# Fitting an antibody Fv to a Methylobacterium DUF6894 domain

This site poses a problem of mixed chemistry. Leucines and isoleucines from helix and strand lie among acidic side chains and an arginine, so a binder has to cover greasy surface without stranding charges away from water. The target is a DUF6894 domain-containing protein from Methylobacterium durans.

Target sequence: MGRYFFDLHEDDLTISDTVGEDLADRENAGHRASYILTQIAGDAPLTDGGKRLSATVRDEANRIVFTATLNIVGEWGELGTEPFG

Starting Fv: VH: DVQLQESGPSLVKPSQTLSLTCSVTGDSFSDEEFSWIRKFPGNRLEYMGYVDDEDETDYNPSLKSRISITRDTSKNQYYLDLNSVTTEDTATYYCANDNRMYWGQGTLVTVSA VL: DIVLTQSPATLSVTPGNSVSLSCRASQSFTVNLHWYQQKSHESPRLLIKFLAFRRSGIPSRFSGSGSGTDFTLSINSVETEDFGMYFCQQTYQPPSTFGGGTKLEIK

Predicted structure:
Amino acid sequence: MGRYFFDLHEDDLTISDTVGEDLADRENAGHRASYILTQIAGDAPLTDGGKRLSATVRDEANRIVFTATLNIVGEWGELGTEPFG
Amino acid sequence: DVQLQESGPSLVKPSQTLSLTCSVTGDSFSDEEFSWIRKFPGNRLEYMGYVDDEDETDYNPSLKSRISITRDTSKNQYYLDLNSVTTEDTATYYCANDNRMYWGQGTLVTVSA
Amino acid sequence: DIVLTQSPATLSVTPGNSVSLSCRASQSFTVNLHWYQQKSHESPRLLIKFLAFRRSGIPSRFSGSGSGTDFTLSINSVETEDFGMYFCQQTYQPPSTFGGGTKLEIK
Repeated sequence: MGRYFFDLHEDDLTISDTVGEDLADRENAGHRASYILTQIAGDAPLTDGGKRLSATVRDEANRIVFTATLNIVGEWGELGTEPFG
Repeated sequence: DVQLQESGPSLVKPSQTLSLTCSVTGDSFSDEEFSWIRKFPGNRLEYMGYVDDEDETDYNPSLKSRISITRDTSKNQYYLDLNSVTTEDTATYYCANDNRMYWGQGTLVTVSA
Repeated sequence: DIVLTQSPATLSVTPGNSVSLSCRASQSFTVNLHWYQQKSHESPRLLIKFLAFRRSGIPSRFSGSGSGTDFTLSINSVETEDFGMYFCQQTYQPPSTFGGGTKLEIK
């Protein structure tokens, strides 16, 4: 049992968790962070060129014990309207 | 696109069982968590409970003795049964996908003698 | 159960002005606070998830903030399509709960 803090990032947006949550262990905290990240990413549009999201888990000693990062990169390759450089 | 559509009776008598169906069309989400939420007159919302892809359920303690949420993955349908209803169960009932946070259109159910 | 108290119950505003809607929780929790909009005869629409993450397609005039027990939805330069009901939801501790709502109406 430990207390874990969840920091979330999307581009310029950062949310720092100052409250935390009591969870059984760091693996459970990692799973929870990954689940939150997938819920945030579920509507990330590919047409914006890409998105970078991350969830960082800290323990009570303020040590990073887990980080999940999701990069979404989309590329259109049809109809010859614009080549990518 | 995914669509969630509630169906069932619009009028139920007290002491009966309220039974609603949520039909999911578009992409299949049988590996995700589906819930029922209701909105009372006066705009109060209540999360009723869910069923997940392993048929595990978690019900609001306020309803635990009266509620059953089930599914039929072959029909891509999710069901709500609420037993022994009273006029205080009059509400608009919504089904929702908890993973993607999408709600159906809602269906008004009136409980009246 | 975590009780979410929204204030004010009704907020009258002239289009073009900015507003803040309050959601206060009965106990502190992490980032699991979400905001919905519901217009007459429509289902609730998710605006903001996890405090501040706008759902795709939500205009940038909507923003969320807060921590601990005090959470805020801000609408910068309110437009006529913004009038309706707003609800906060917590998904930190079962059962999930909602605030009582704030009605945003034209002044």

Nothing here has been made or assayed; all structures and binding effects are computed. Numbering is sequential along each chain, with binder positions labelled heavy or light. Each candidate is built on and compared with the incumbent, the best design so far.

## 1. Light Lys49Leu/Phe50Leu

Taken on its own, light Lys49Leu/Phe50Leu appears to disfavor binding strongly. In the starting design, light Lys49, a framework residue, hydrogen-bonds to the backbone of target Gln39 and Ile40 and pairs with Asp43. Light Phe50, in CDR-L2, covers target Ile36, Gln39 and Ile40. The variant cannot be placed reliably, so its contacts are unknown and neither substitution can be singled out.

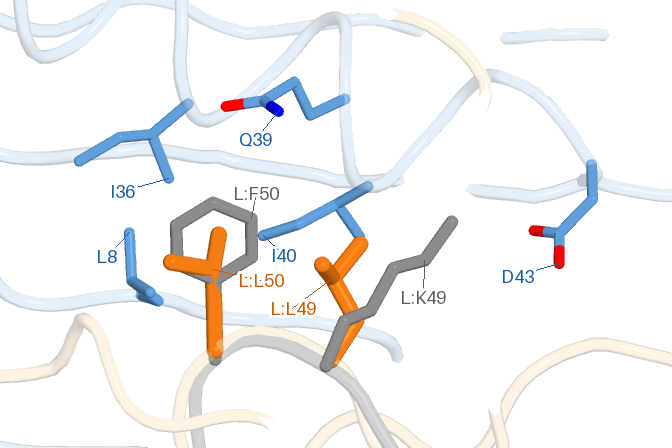
Light Lys49Leu/Phe50Leu is laid onto the earlier design's pose near target Ile36, Gln39, Ile40 and Asp43, with old side chains gray, new ones orange and target residues blue. Dashes in these pictures mark polar contacts in a single prediction; the description keeps to bonds found in a majority of the models.

## 2. Heavy Asn99Val, light Ser56Ile

What heavy Asn99Val with light Ser56Ile produces is essentially unaltered predicted binding. Heavy position 99, in CDR-H3, goes from grazing target Tyr35 and Gln39 to resting on Thr38. Light Ile56 keeps the backbone hydrogen bond to target Asp43 and reaches Pro45, but gives up serine's other hydrogen bond. Added packing may simply offset lost polar contact, and the incumbent stays.

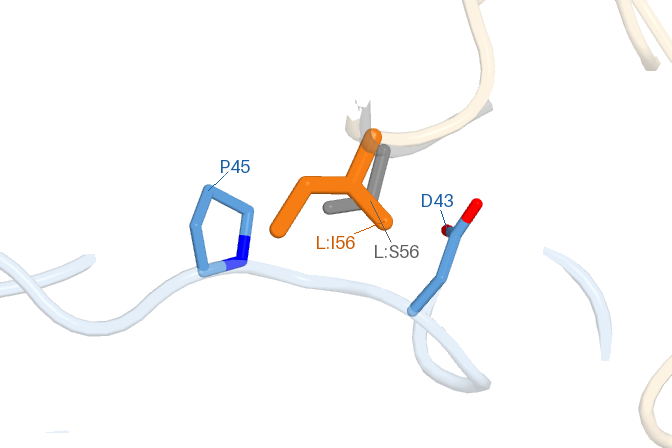
Light Ser56Ile is shown with target Asp43 and Pro45.

## 3. Light Phe29Val/Val31Ile

One would expect the light Phe29Val/Val31Ile variant to bind more weakly than the incumbent. In CDR-L1, light Phe29 only brushes target Val19, while light Val31 sits against Leu8. No dependable pose emerges for the variant. Removing the ring might deprive the loop of internal support, but that is conjecture.

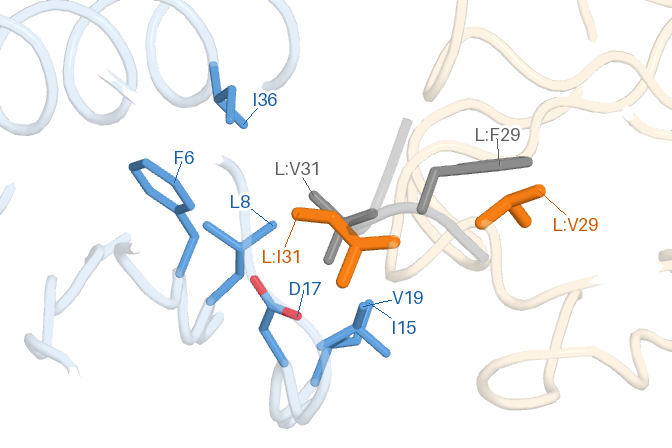
Light Phe29Val/Val31Ile is shown near target Leu8, Asp17 and Val19.

## 4. Light Asn32Asp/Phe50Tyr

As a pair, light Asn32Asp/Phe50Tyr appears to favor binding, and it becomes the incumbent. Light Asn32 hardly reaches target Arg32, whereas the similarly sized but charged aspartate forms a salt bridge with it. Light Tyr50 covers the same helical residues as phenylalanine. Contacts from light Ser28 to target Val19 and light Leu51 to target Ile15 drop out. The ion pair is the likeliest benefit, although the hydroxyl could contribute.

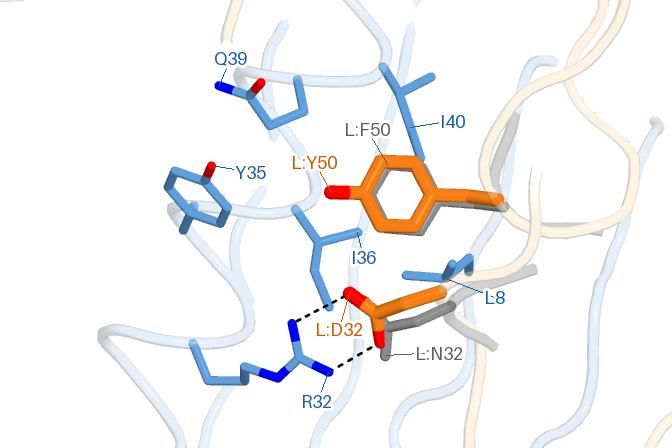
Light Asn32Asp/Phe50Tyr is shown with target Arg32, Ile36, Gln39 and Ile40.

## 5. Heavy Asp98His, light Thr30Ser

Heavy Asp98His with light Thr30Ser produces tighter predicted binding, and both are carried forward. Light Thr30 lies against target Asp17, Gly20 and Glu21; serine instead hydrogen-bonds to Asp17. Heavy Asp98 just skims target Gln39, and histidine has no lasting contact, though removing a negative charge may suit this acidic target. Heavy Asn99 gains a hydrogen bond to target Tyr35, while light Ser28 and Val31 pick up target Val19 and Asp17, respectively. The credit cannot be divided.

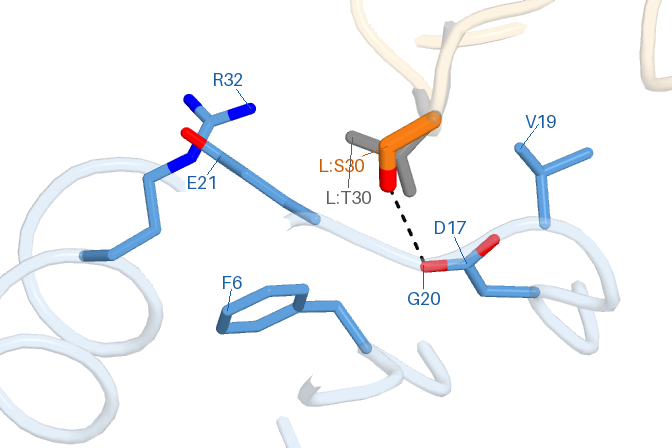
Light Thr30Ser is shown with target Asp17, Gly20 and Glu21.

## 6. Light Phe29Val/Val31Thr

The light Phe29Val/Val31Thr variant should, by prediction, bind far more weakly than the incumbent. Light Val29 makes no stable contact, and light Thr31 leaves target Leu8 and Asp17 to graze Arg32 and Ile36. Light Ser30 switches its hydrogen bond from target Asp17 to Glu21, suggesting a shifted loop. Threonine is a less natural partner for leucine, but Phe29Val is shared with candidate 3 and could explain both results.

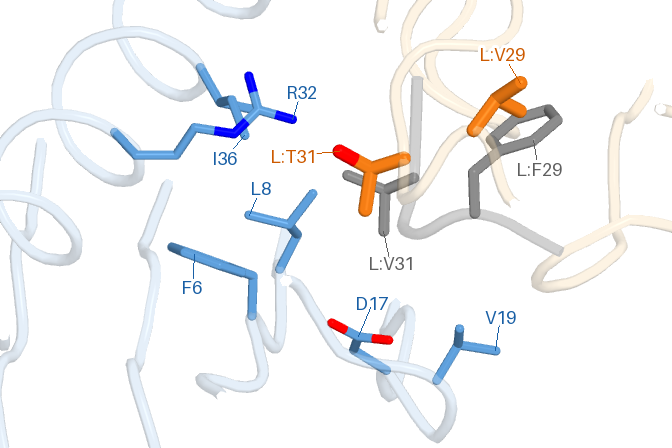
Light Phe29Val/Val31Thr is shown near target Leu8, Asp17, Arg32 and Ile36.

## 7. Light Ser28Ile/Asp32Trp

Taken together, light Ser28Ile/Asp32Trp appears to disfavor binding. Light Ile28 touches target Val19 just as serine does. Light Trp32 lies against target Arg32 and Ile36 and hydrogen-bonds to Glu21, but the salt bridge is gone, as is light Val31's contact with target Asp17. A larger surface apparently does not replace a matched charge.

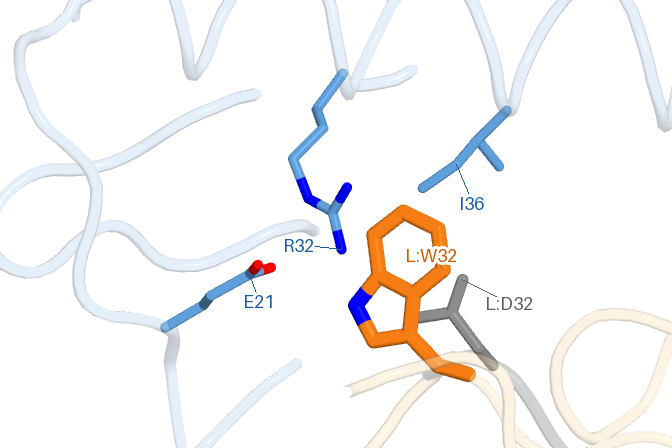
Light Asp32Trp is shown with target Glu21, Arg32 and Ile36.

## 8. Light Tyr50Met/Phe53Ala

What light Tyr50Met/Phe53Ala produces in the model is much weaker binding. Light Met50 retains tyrosine's partners. Light Phe53, in CDR-L2, spans target Leu8, Glu10, Leu13, Ile15 and Ile40, while alanine reaches only Ile40. Uncovering that largely hydrophobic patch is probably the main cost, and a new salt bridge from heavy Arg100 to target Asp43 does not rescue it.

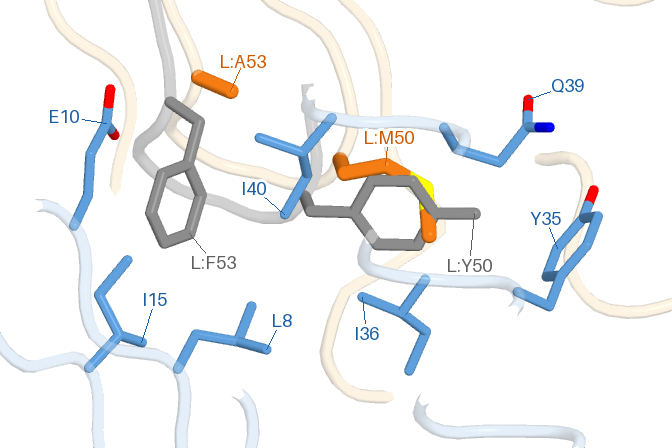
Light Tyr50Met/Phe53Ala is shown with target Leu8, Glu10, Ile15, Ile36, Gln39 and Ile40.

## 9. Light Ser30Thr/Asp32His

One would expect light Ser30Thr/Asp32His to bind much more weakly than the incumbent. Light Thr30 preserves the hydrogen bond to target Asp17, which points suspicion at the histidine. Like tryptophan, light His32 finds target Glu21 and Ile36 but cannot offer Arg32 a negative charge. Heavy Asn99 also loses its bond to target Tyr35.

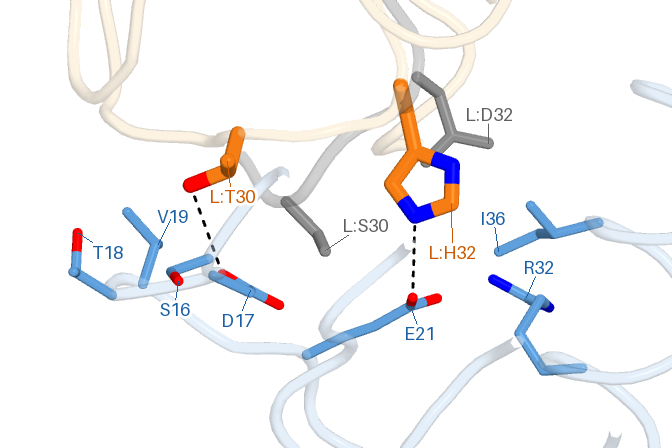
Light Ser30Thr/Asp32His is shown with target Asp17, Glu21, Arg32 and Ile36.

## 10. Light Ser28Ile/Phe53Trp

The combination light Ser28Ile/Phe53Trp appears to disfavor binding heavily. Light Ile28 again finds no partner beyond target Val19. Light Trp53 keeps target Glu10, Leu13 and Ile40 and reaches the target's Leu53, but abandons Leu8 and Ile15. Light Val31 loses target Leu8 too. The larger ring seems unable to sit where phenylalanine does.

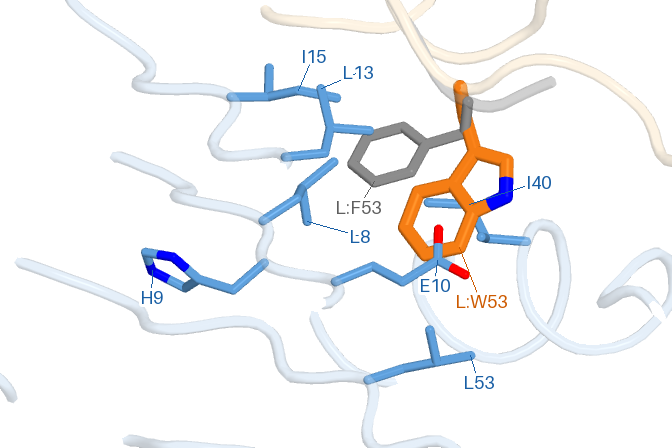
Light Phe53Trp is shown with target Leu8, Glu10, Leu13, Ile15, Ile40 and Leu53.

## 11. Light Lys49Thr/Phe53His

With light Lys49Thr/Phe53His, the computed result is weaker binding. Light Thr49 rests on target Ile40, giving up lysine's bonds to Gln39 and Asp43. Light His53 keeps target Leu8, Leu13 and Ile40 and hydrogen-bonds to Glu10, but loses Ile15. A smaller, polar ring plausibly suits this patch less well, though the two effects are not separated.

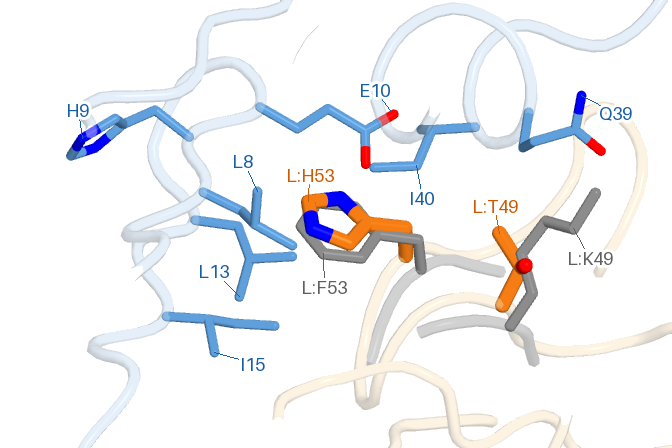
Light Lys49Thr/Phe53His is shown with target Leu8, Glu10, Leu13, Ile15, Gln39 and Ile40.

## 12. Light Asp32Trp/Leu51Gly

The light Asp32Trp/Leu51Gly variant would be expected to bind far more weakly than the incumbent. Light Trp32 makes the same trade as in candidate 7. Light Leu51 lies against target Ile15, which glycine cannot reach, and light Ser30 and Val31 both release target Asp17. The steeper drop hints that the leucine matters, although the tryptophan's companion substitution differs between the two candidates.

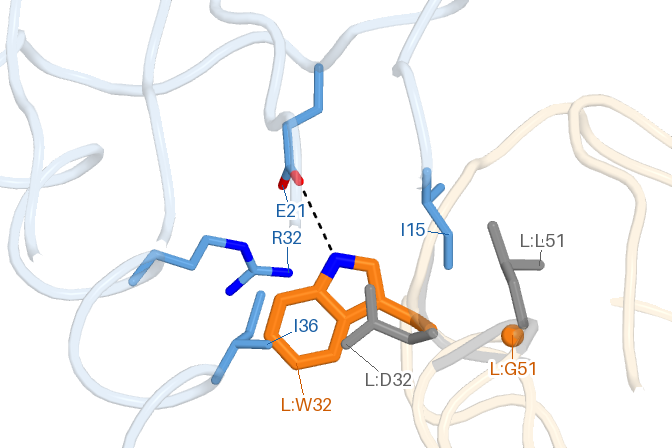
Light Asp32Trp/Leu51Gly is shown with target Ile15, Glu21, Arg32 and Ile36.

## 13. Light Asp32Asn/Tyr50Phe

On its own, light Asp32Asn/Tyr50Phe appears to disfavor binding. It reverses candidate 4 on the present background. Light Phe50 keeps all of tyrosine's partners, while neutral light Asn32 loses hold of target Arg32. This strengthens the case for the salt bridge without ruling out a role for the hydroxyl.

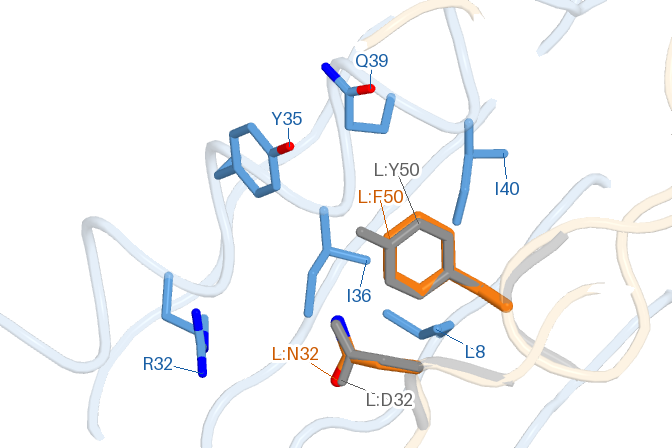
Light Asp32Asn/Tyr50Phe is shown with target Arg32, Ile36, Gln39 and Ile40.

## 14. Light Lys49Ile/Tyr92Phe

What light Lys49Ile/Tyr92Phe produces is tighter predicted binding, making it the incumbent. Light Ile49 exchanges lysine's polar contacts for packing against target Ile40, and light Arg55 takes up hydrogen bonding to the backbone of target Gln39 and Ile40. In CDR-L3, light Phe92 meets target Glu21 as tyrosine does. Light Ser30 gains target Gly20, while heavy Asn99 releases target Tyr35.

The lysine is evidently dispensable, perhaps because the arginine can serve the same polar groups. The leucine and threonine tried at light 49 each came with a changed CDR-L2 aromatic, which may account for their results.

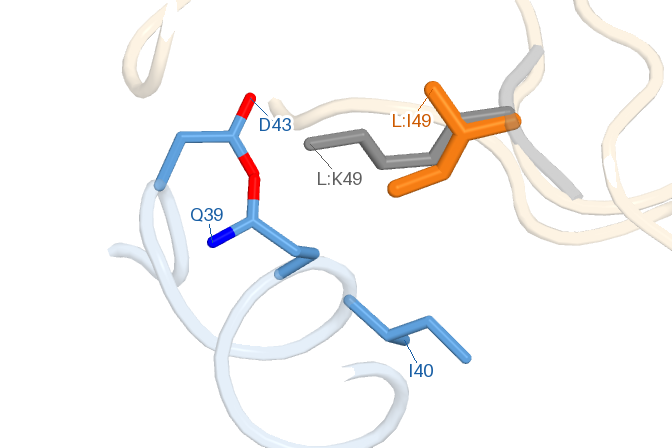
Light Lys49Ile is shown with target Gln39, Ile40 and Asp43.

## 15. Heavy Asn99Leu, light Phe29Lys

One would expect heavy Asn99Leu with light Phe29Lys to bind much more weakly than the incumbent. Heavy Leu99 settles against target Gln39, which asparagine only skims. Light Lys29 grazes target Val19 like phenylalanine, and light Ser30 loses target Gly20. These small changes do not explain so large a drop. Every candidate replacing light Phe29 fares worse, however, consistent with a role in shaping the loop.

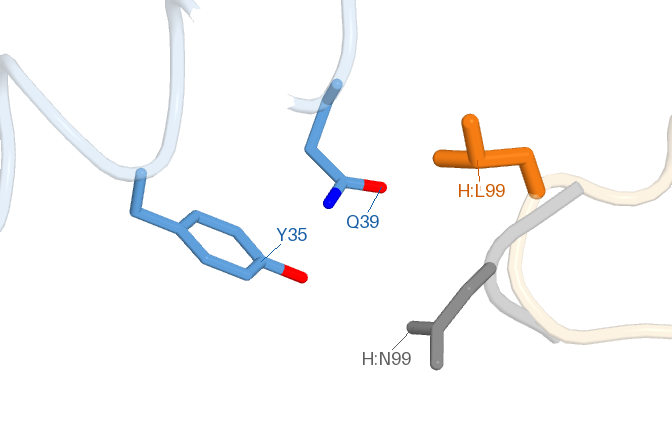
Heavy Asn99Leu is shown with target Tyr35 and Gln39.

## The resulting design

The best design is candidate 14, carrying heavy Asp98His and light Thr30Ser/Asn32Asp/Lys49Ile/Phe50Tyr/Tyr92Phe. It is predicted to bind far better than the start, with a confidently modelled interface.

Final Fv: VH: DVQLQESGPSLVKPSQTLSLTCSVTGDSFSDEEFSWIRKFPGNRLEYMGYVDDEDETDYNPSLKSRISITRDTSKNQYYLDLNSVTTEDTATYYCANHNRMYWGQGTLVTVSA VL: DIVLTQSPATLSVTPGNSVSLSCRASQSFSVDLHWYQQKSHESPRLLIIYLAFRRSGIPSRFSGSGSGTDFTLSINSVETEDFGMYFCQQTFQPPSTFGGGTKLEIK

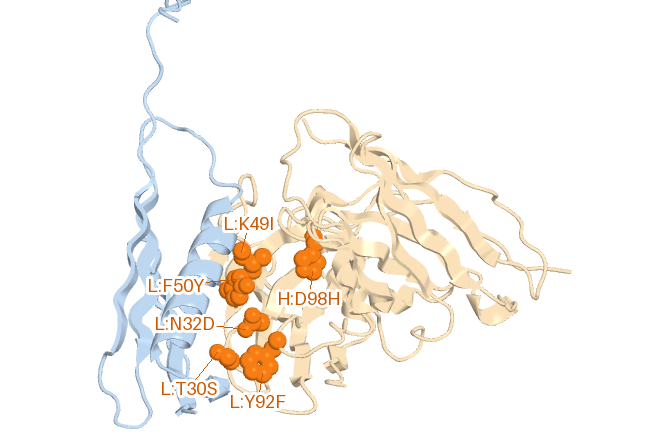
The final complex is shown with the target pale blue, the binder pale orange and side chains differing from the start as orange spheres.

## What this target wants

The predictions favor an interface carried by the light chain, with the caveat that every substitution was assessed in a pair. At its hydrophobic center, they favor phenylalanine at light 53 over target Leu8, Leu13, Ile15 and Ile40, flanked by leucine at light 51 and valine at light 31. The helical face suits an aromatic at light 50 and isoleucine at light 49.

Around that center, they favor aspartate at light 32 for target Arg32, a small hydroxyl at light 30 for target Asp17, and arginine at light 55 for target Asp43 and the nearby backbone.

They argue against shrinking, enlarging or polarizing the ring at light 53, trading the charge at light 32 for bulk, and replacing light Phe29, however little it touches the target.